Mutating a nanobody against a PadR-family regulator

The target, a PadR-family DNA-binding transcriptional regulator from Bacillales, presents a site where lysines, arginines and a glutamate lie among exposed aromatic rings. A binder has to cover this mixed surface while compensating the charged and polar groups that it takes out of water. All structures described here are modelled complexes, and the outcomes are predictions drawn from them rather than measurements.

Target sequence: MDKEMMKGNIDLILLSLVADRDLYGYEMTKKLKSLSDEAYNMSEGTLYPALKRMERKGWVTSYWSAPEGERRKKYYAITEEGGSELERKRKDWASLHDLLDKAGRAYDT

Starting nanobody (VHH): EVQLVESGGGLVQPGRSLTLSCAASGFTVDDYDMGWYRQAPGKQRELVAAISFSSTYYADSVKGRFTISRDNAKNSIYLQMNSLRPEDTALYYCAAGRGDDLDSPAYWGQGTQVTVSS

Numbering is sequential along each chain and follows no antibody scheme. At the start, CDR1 aspartates pair with target Arg56 and Lys74, and CDR2 reaches from the target helix bearing Glu55 to the strand bearing Ser62 and Trp64. CDR3 meets the target around Gly25, Tyr48 and Arg71 to Lys74. Each candidate is built on the working design, the best so far, and compared with it.

With p.Phe53Ile in CDR2, the modelled interaction gets stronger. Phenylalanine lies against target Glu55 and Arg56, and isoleucine keeps these contacts while also reaching Lys52. Elsewhere, binder Asp33 gains a salt bridge to target Lys52, binder Ala50 meets target Trp64, and binder Ser52 hydrogen-bonds to target Glu55. The smaller, branched side chain may let the loop settle more closely. This candidate becomes the working design.

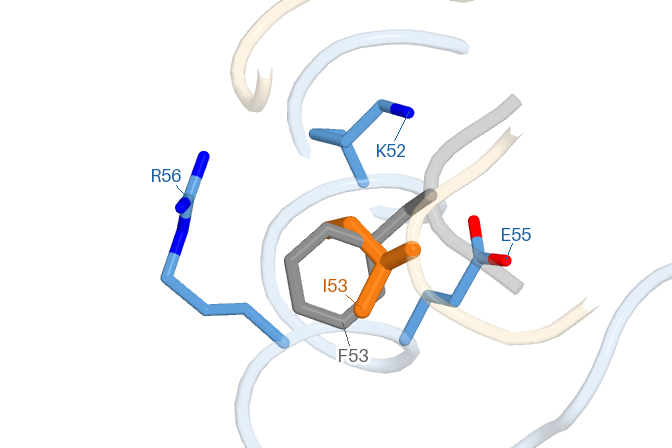
The p.Phe53Ile site, with the old side chain in gray, the new one in orange, and target Lys52, Glu55 and Arg56 in blue. Throughout, dashed lines are the polar contacts of just the one model drawn; the discussion ignores those that don't recur across predictions.

The CDR1 mutation p.Tyr32Thr makes predicted binding weaker. Tyrosine only grazes target Lys52, and threonine has no stable contact. Binder Asp33 loses its bridge to that lysine, although binder Asp101 and Ser104 pick up target Arg71. The effect may be indirect, through the shape of CDR1, and Tyr32 stays.

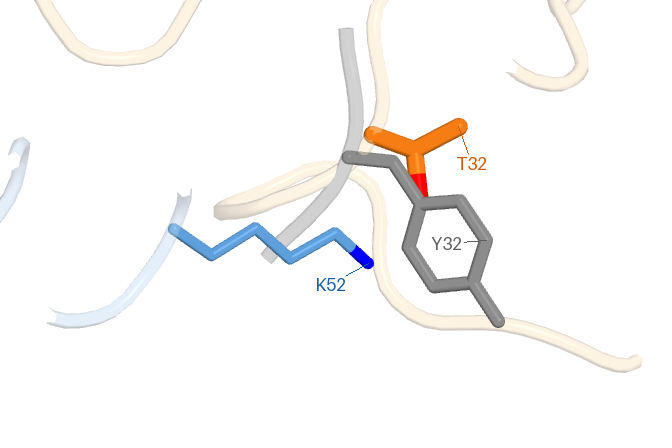
The p.Tyr32Thr site beside target Lys52.

Under p.Tyr57Gly/p.Asp103Leu, the modelled interface deteriorates. In CDR2, Tyr57 rests on target Trp64 and Arg72 and hydrogen-bonds to the arginine, whereas glycine scarcely reaches Trp64. In CDR3, leucine gives up the salt bridge to target Arg71 and finds nothing steady in exchange. Either loss could explain the result, and neither mutation is kept.

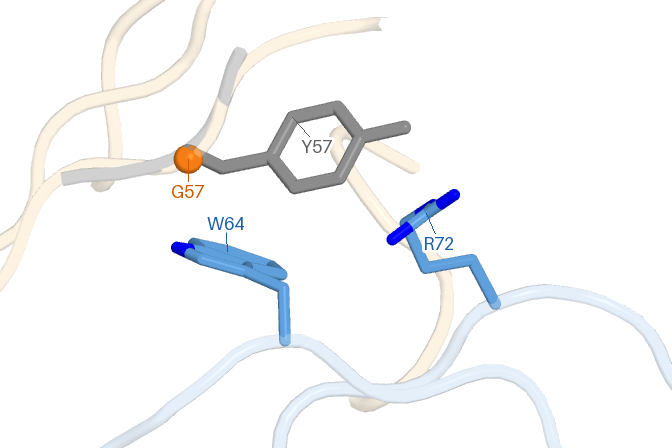
A view of p.Tyr57Gly with target Trp64 and Arg72.

The candidate p.Ala50Phe/p.Ser52Leu is far inferior by the score. Both small CDR2 residues sit against target Trp64, and Ser52 also hydrogen-bonds to target Glu55 and Ser62. Phenylalanine makes no lasting contact, while leucine, lacking a hydroxyl, lies against target Ser62, Tyr63 and Lys74. Binder Leu47 gains contact with Trp64 as binder Asp33 loses it, and binder Asp103 parts from target Arg71. The added bulk probably disturbs a close fit.

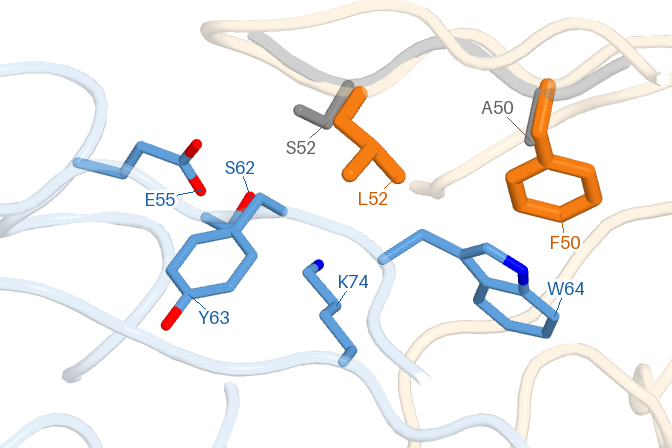
The p.Ala50Phe/p.Ser52Leu sites with target Glu55, Ser62, Tyr63, Trp64 and Lys74.

After p.Ile51Met, predicted binding is essentially unchanged. Either hydrophobic side chain at this CDR2 position only brushes target Trp64, so the exchange seems peripheral, even though binder Ala50 loses its contact with that ring. The working design retains isoleucine.

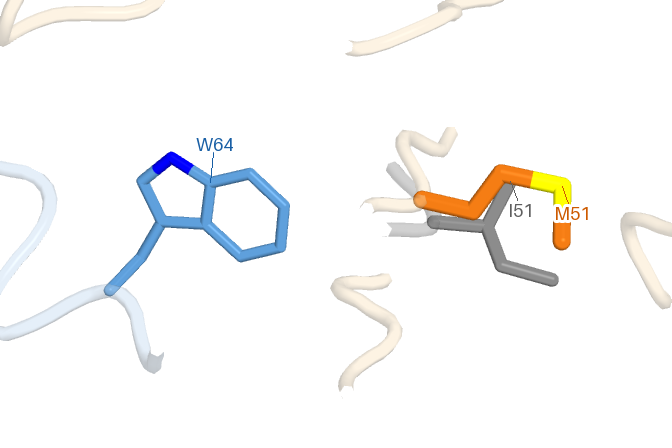
The p.Ile51Met site near target Trp64.

With p.Asp33Val/p.Asp103Glu, the modelled interaction gets much weaker. Asp33 in CDR1 forms salt bridges with target Lys52 and Lys74, while valine keeps only the contact with target Trp64. Binder Ser52 also loses its hold on target Glu55 and Trp64. Glutamate at binder position 103 preserves the bridge to target Arg71, so removing the charge at 33 is the likelier cause, though the pair does not isolate it.

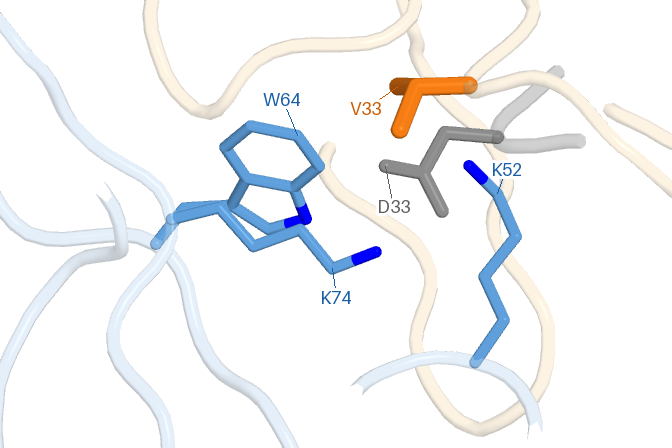
A view of p.Asp33Val with target Lys52, Trp64 and Lys74.

Predicted binding is weaker for p.Ile53Tyr/p.Ser54Thr, both in CDR2. Tyrosine contacts target Glu55 and Arg56 but, like the original phenylalanine, misses Lys52, and the bridge from binder Asp33 to that lysine disappears. Threonine keeps the serine's hydrogen bonds to target Glu55 and Ser62 but no longer lies against Thr61. An aromatic ring at 53 may fit this helix less well than isoleucine does. The pair is set aside.

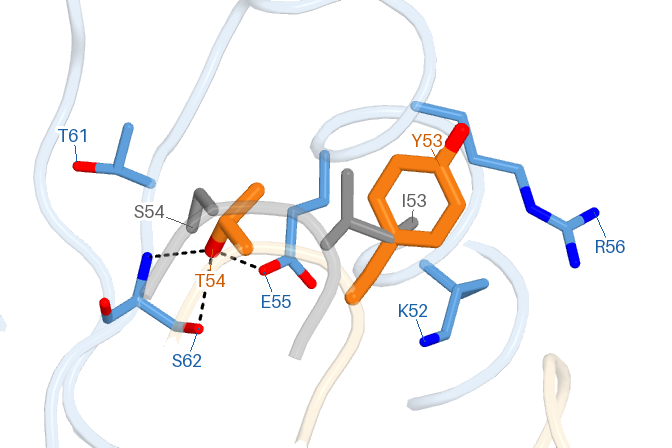
The p.Ile53Tyr/p.Ser54Thr sites with target Lys52, Glu55, Arg56, Thr61 and Ser62.

When CDR2 receives p.Ser55Tyr, the modelled interface deteriorates. Serine hydrogen-bonds to the backbone of target Ser62, and tyrosine trades that bond for packing along Ser62, Tyr63 and Trp64. Binder Asp101 also switches from target Lys73 to Arg71. The broader contact apparently does not repay the cost of fitting a large ring beside the strand.

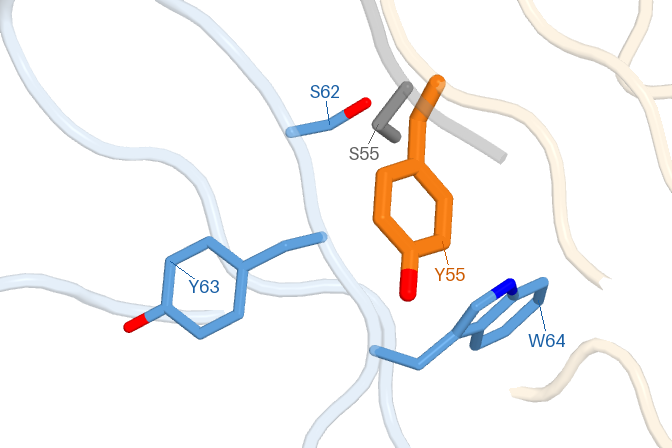
The p.Ser55Tyr site with target Ser62, Tyr63 and Trp64.

The mutation p.Ala50Arg is inferior by the score. Arginine touches target Trp64 as alanine does, while in CDR3 Asp101 moves from target Lys73 to Arg71 and Leu102 gains contact with target Arg72. A long cation plausibly suits this basic surface poorly, but the contacts show no clear cause. Alanine remains.

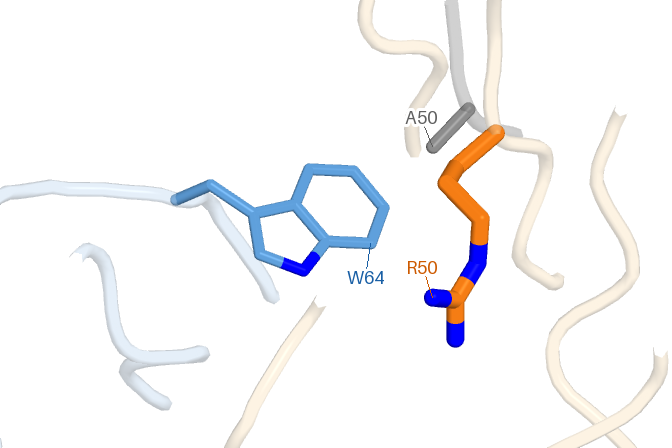
A view of p.Ala50Arg with target Trp64.

With p.Ser104Asn in CDR3, the modelled interaction stays about the same. Neither polar side chain holds a steady contact with the target, and a new bridge from binder Asp101 to target Arg71 brings no evident benefit. The working design still carries only p.Phe53Ile.

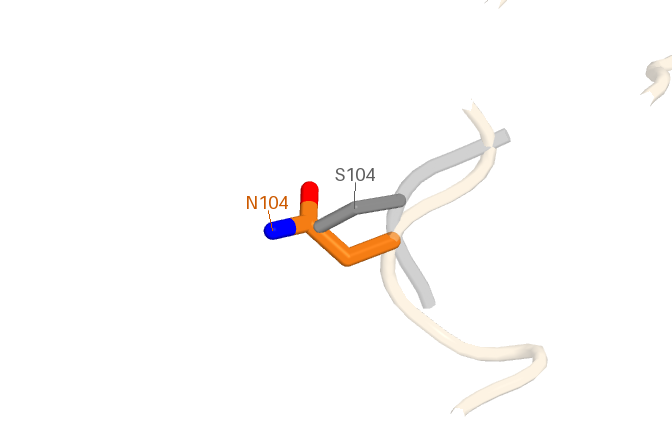
The p.Ser104Asn site, with no target residue near enough to draw.

For p.Gly97Leu/p.Leu102Thr, both in CDR3, the modelled interface improves. Leu102 lies on target Trp64, whereas threonine rests against target Arg72 and hydrogen-bonds to it. The new Leu97 lightly touches Trp64, where glycine offered nothing, and binder framework residue Leu47 also meets Arg72. The pair may give the arginine a polar partner while keeping hydrocarbon near the tryptophan, though the separate contributions are unknown. Both mutations join the working design.

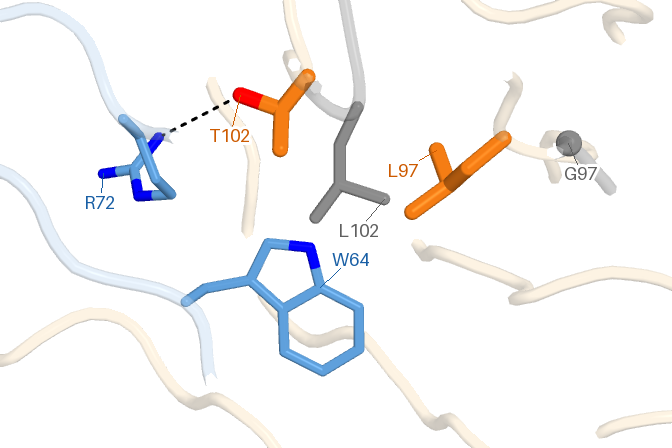
The p.Gly97Leu/p.Leu102Thr sites with target Trp64 and Arg72.

The combination p.Asp30Gln/p.Asp100Tyr makes predicted binding far weaker. Asp100 in CDR3 hydrogen-bonds to target Tyr48 and to the backbone of Gly25 and Tyr26, at the start of a helix, where a carboxylate is well suited to exposed amide groups. Its own backbone bonds to that of target Lys74. Tyrosine loses all these bonds and simply leans on target Tyr26 and Tyr48. In CDR1, glutamine keeps a backbone hydrogen bond to target Arg56 but forfeits the salt bridge. The Asp100 network looks like the greater loss, although both mutations may contribute.

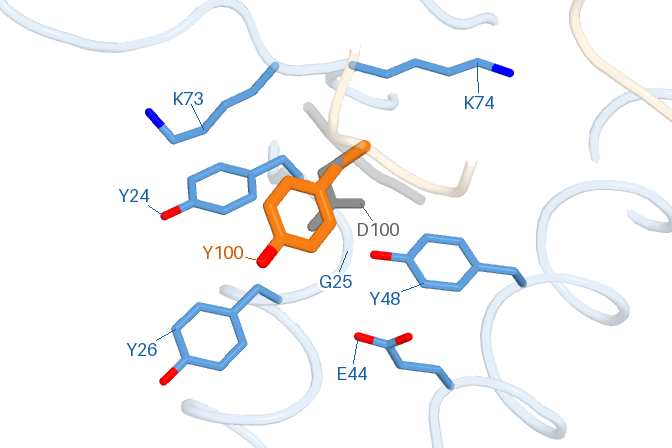
A view of p.Asp100Tyr with target Tyr24, Gly25, Tyr26, Glu44, Tyr48, Lys73 and Lys74.

With p.Ser55Ile/p.Tyr57Ile, the modelled interface deteriorates sharply. Ile55 contacts target Tyr63 and Trp64, and Ile57 still meets target Trp64 and Arg72, but the hydrogen bonds to the target's Ser62 backbone and Arg72 are gone. Nearby, binder Ser52 loses its bonds to target Glu55 and Ser62. Hydrophobic contact seems a poor substitute for this polar network in CDR2.

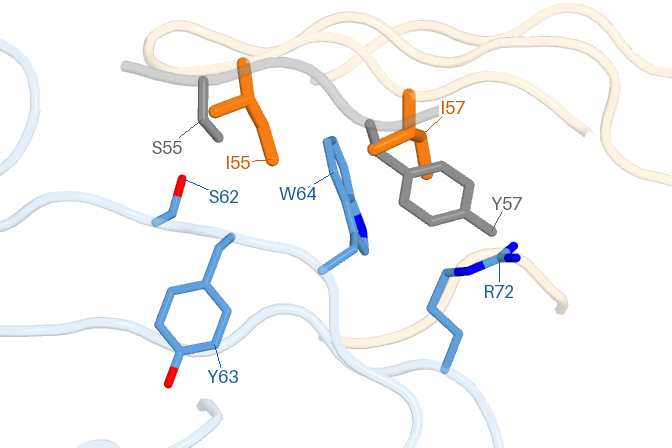
The p.Ser55Ile/p.Tyr57Ile sites with target Ser62, Tyr63, Trp64 and Arg72.

The CDR2 pair p.Ser52Asp/p.Thr56Asn is far inferior by the score. Aspartate gains salt bridges to target Lys52 and Lys74, but puts a negative charge next to target Glu55, formerly the serine's hydrogen-bond partner. Binder position 56 only skims target Trp64 with either side chain. Farther away, binder Asp100 loses packing against target Tyr48, and binder Thr102 loses its bond to target Arg72. Repulsion from the glutamate plausibly outweighs the new bridges.

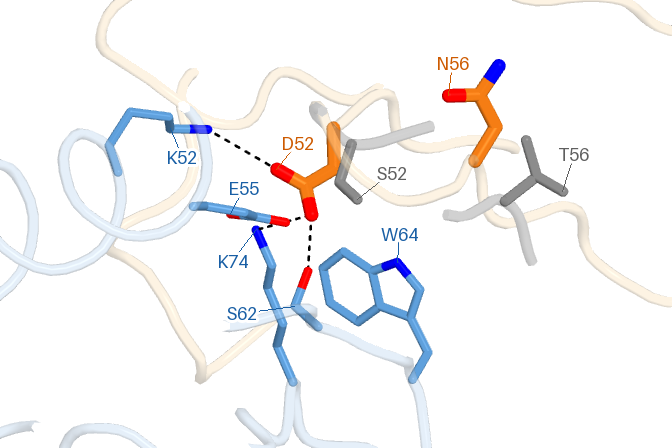
The p.Ser52Asp/p.Thr56Asn sites with target Lys52, Glu55, Ser62, Trp64 and Lys74.

Predicted binding is much weaker with p.Asp33Asn/p.Ser54Ile. The complex cannot be modelled with confidence, so the new contacts are unknown. The mutations remove the CDR1 charge that pairs with target Lys52 and Lys74 and the CDR2 hydroxyl that bonds to target Glu55 and Ser62. Either loss could be responsible.

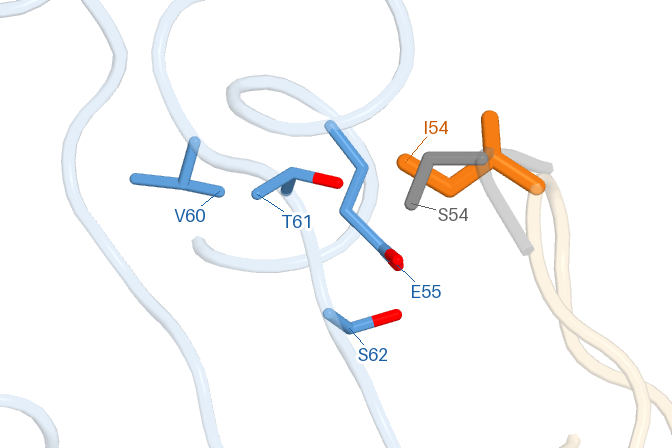
A view of p.Ser54Ile with target Glu55, Val60, Thr61 and Ser62.

On its own, p.Ser54Thr leaves the modelled interaction about level. Threonine retains a hydroxyl and the bonds to target Glu55 and the Ser62 backbone, losing the one to the Ser62 side chain. This suggests that tyrosine was the liability in p.Ile53Tyr/p.Ser54Thr, although CDR3 has changed since then. Serine stays in the working design.

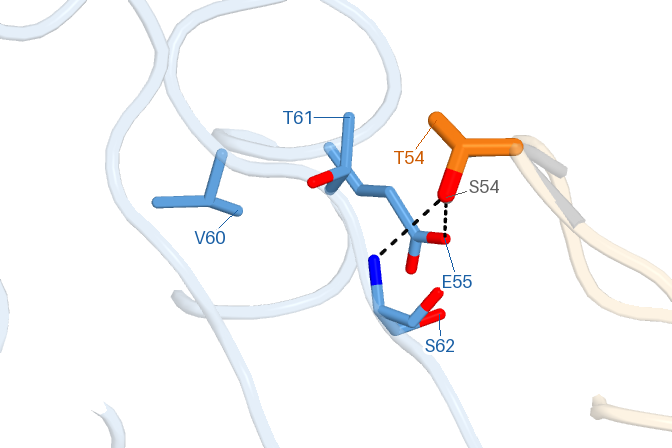
The p.Ser54Thr site with target Glu55, Val60, Thr61 and Ser62.

Under p.Tyr57Asn/p.Asp103Glu, the modelled interaction gets weaker. Asparagine still touches target Trp64 and hydrogen-bonds to target Arg72, but lacks the ring's packing against that arginine. Binder Leu47 also leaves Arg72, and binder Thr102 loses its bond to it. Since glutamate keeps the aspartate's contacts with target Arg71, poorer enclosure of Arg72 is the more plausible explanation.

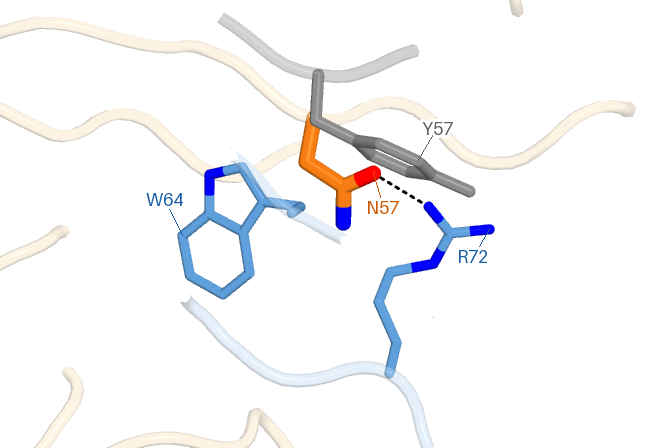
A view of p.Tyr57Asn with target Trp64 and Arg72.

With p.Tyr32Ser/p.Ser55Gly, predicted binding is stronger. Ser32 in CDR1 gives up the tyrosine's faint contact with target Lys52. Gly55 in CDR2 loses the bond to the target's Ser62 backbone and only grazes Ser62 and Trp64. Binder Asp33 and Asp101 lose their bridges to target Lys52 and Lys73 respectively, and binder Ser54 loses its bond to the target's Ser62 side chain. These contacts do not explain the gain. Glycine may ease the CDR2 turn, but neither mutation is tested alone. Both are carried forward.

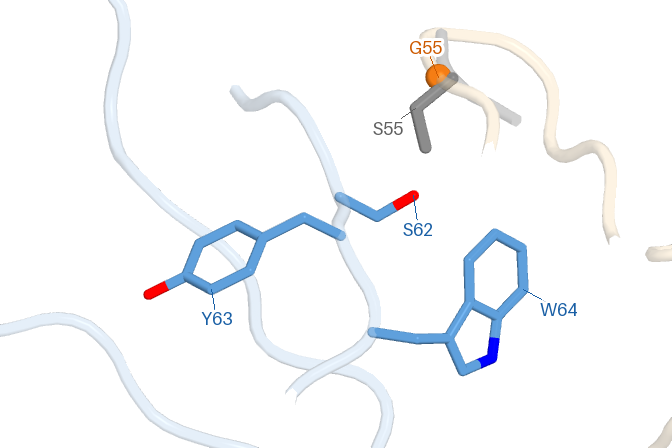
The p.Ser55Gly site with target Ser62, Tyr63 and Trp64.

The best design overall carries p.Tyr32Ser/p.Phe53Ile/p.Ser55Gly/p.Gly97Leu/p.Leu102Thr. It is far superior to the starting nanobody by the score, and its interface is modelled with confidence.

Final sequence: EVQLVESGGGLVQPGRSLTLSCAASGFTVDDSDMGWYRQAPGKQRELVAAISISGTYYADSVKGRFTISRDNAKNSIYLQMNSLRPEDTALYYCAALRGDDTDSPAYWGQGTQVTVSS

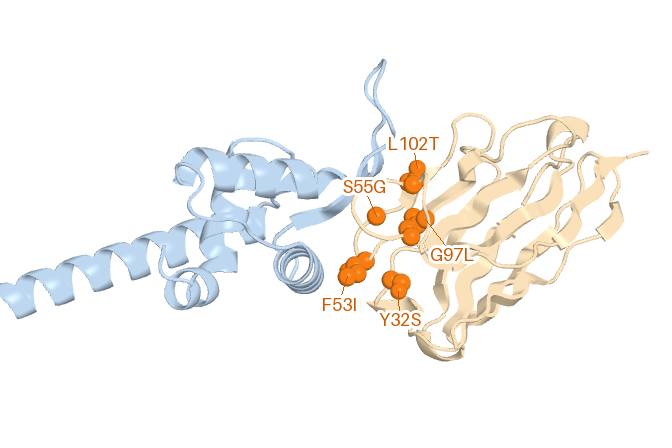
The whole final complex, with the target in pale blue, the binder in pale orange and the side chains that differ from the start as orange spheres.

The predictions favor a binder with well-placed acidic side chains: Asp31 at target Arg56, Asp33 at target Lys74, Asp101 and Asp103 at target Arg71, and Asp100 at the target's Gly25 and Tyr26 backbone and Tyr48. Every candidate that replaces binder Asp33 or Asp100 is predicted to bind far more weakly, though each carries a second mutation. Bridges to target Lys52 and Lys73 appear dispensable.

In CDR2, the models prefer small hydroxyl side chains facing target Glu55 and Ser62, with serine at binder position 52 and serine or threonine at 54. They also prefer isoleucine to an aromatic ring at 53, and tyrosine at 57, where it spans target Trp64 and Arg72. In CDR3, Leu97 and Thr102 are favored as a pair against those same target residues. The predictions argue against bulk at binder positions 50, 52 and 55, against replacing CDR2 hydrogen bonds with hydrophobic contact alone, and against placing a carboxylate beside target Glu55, however basic the surrounding surface is.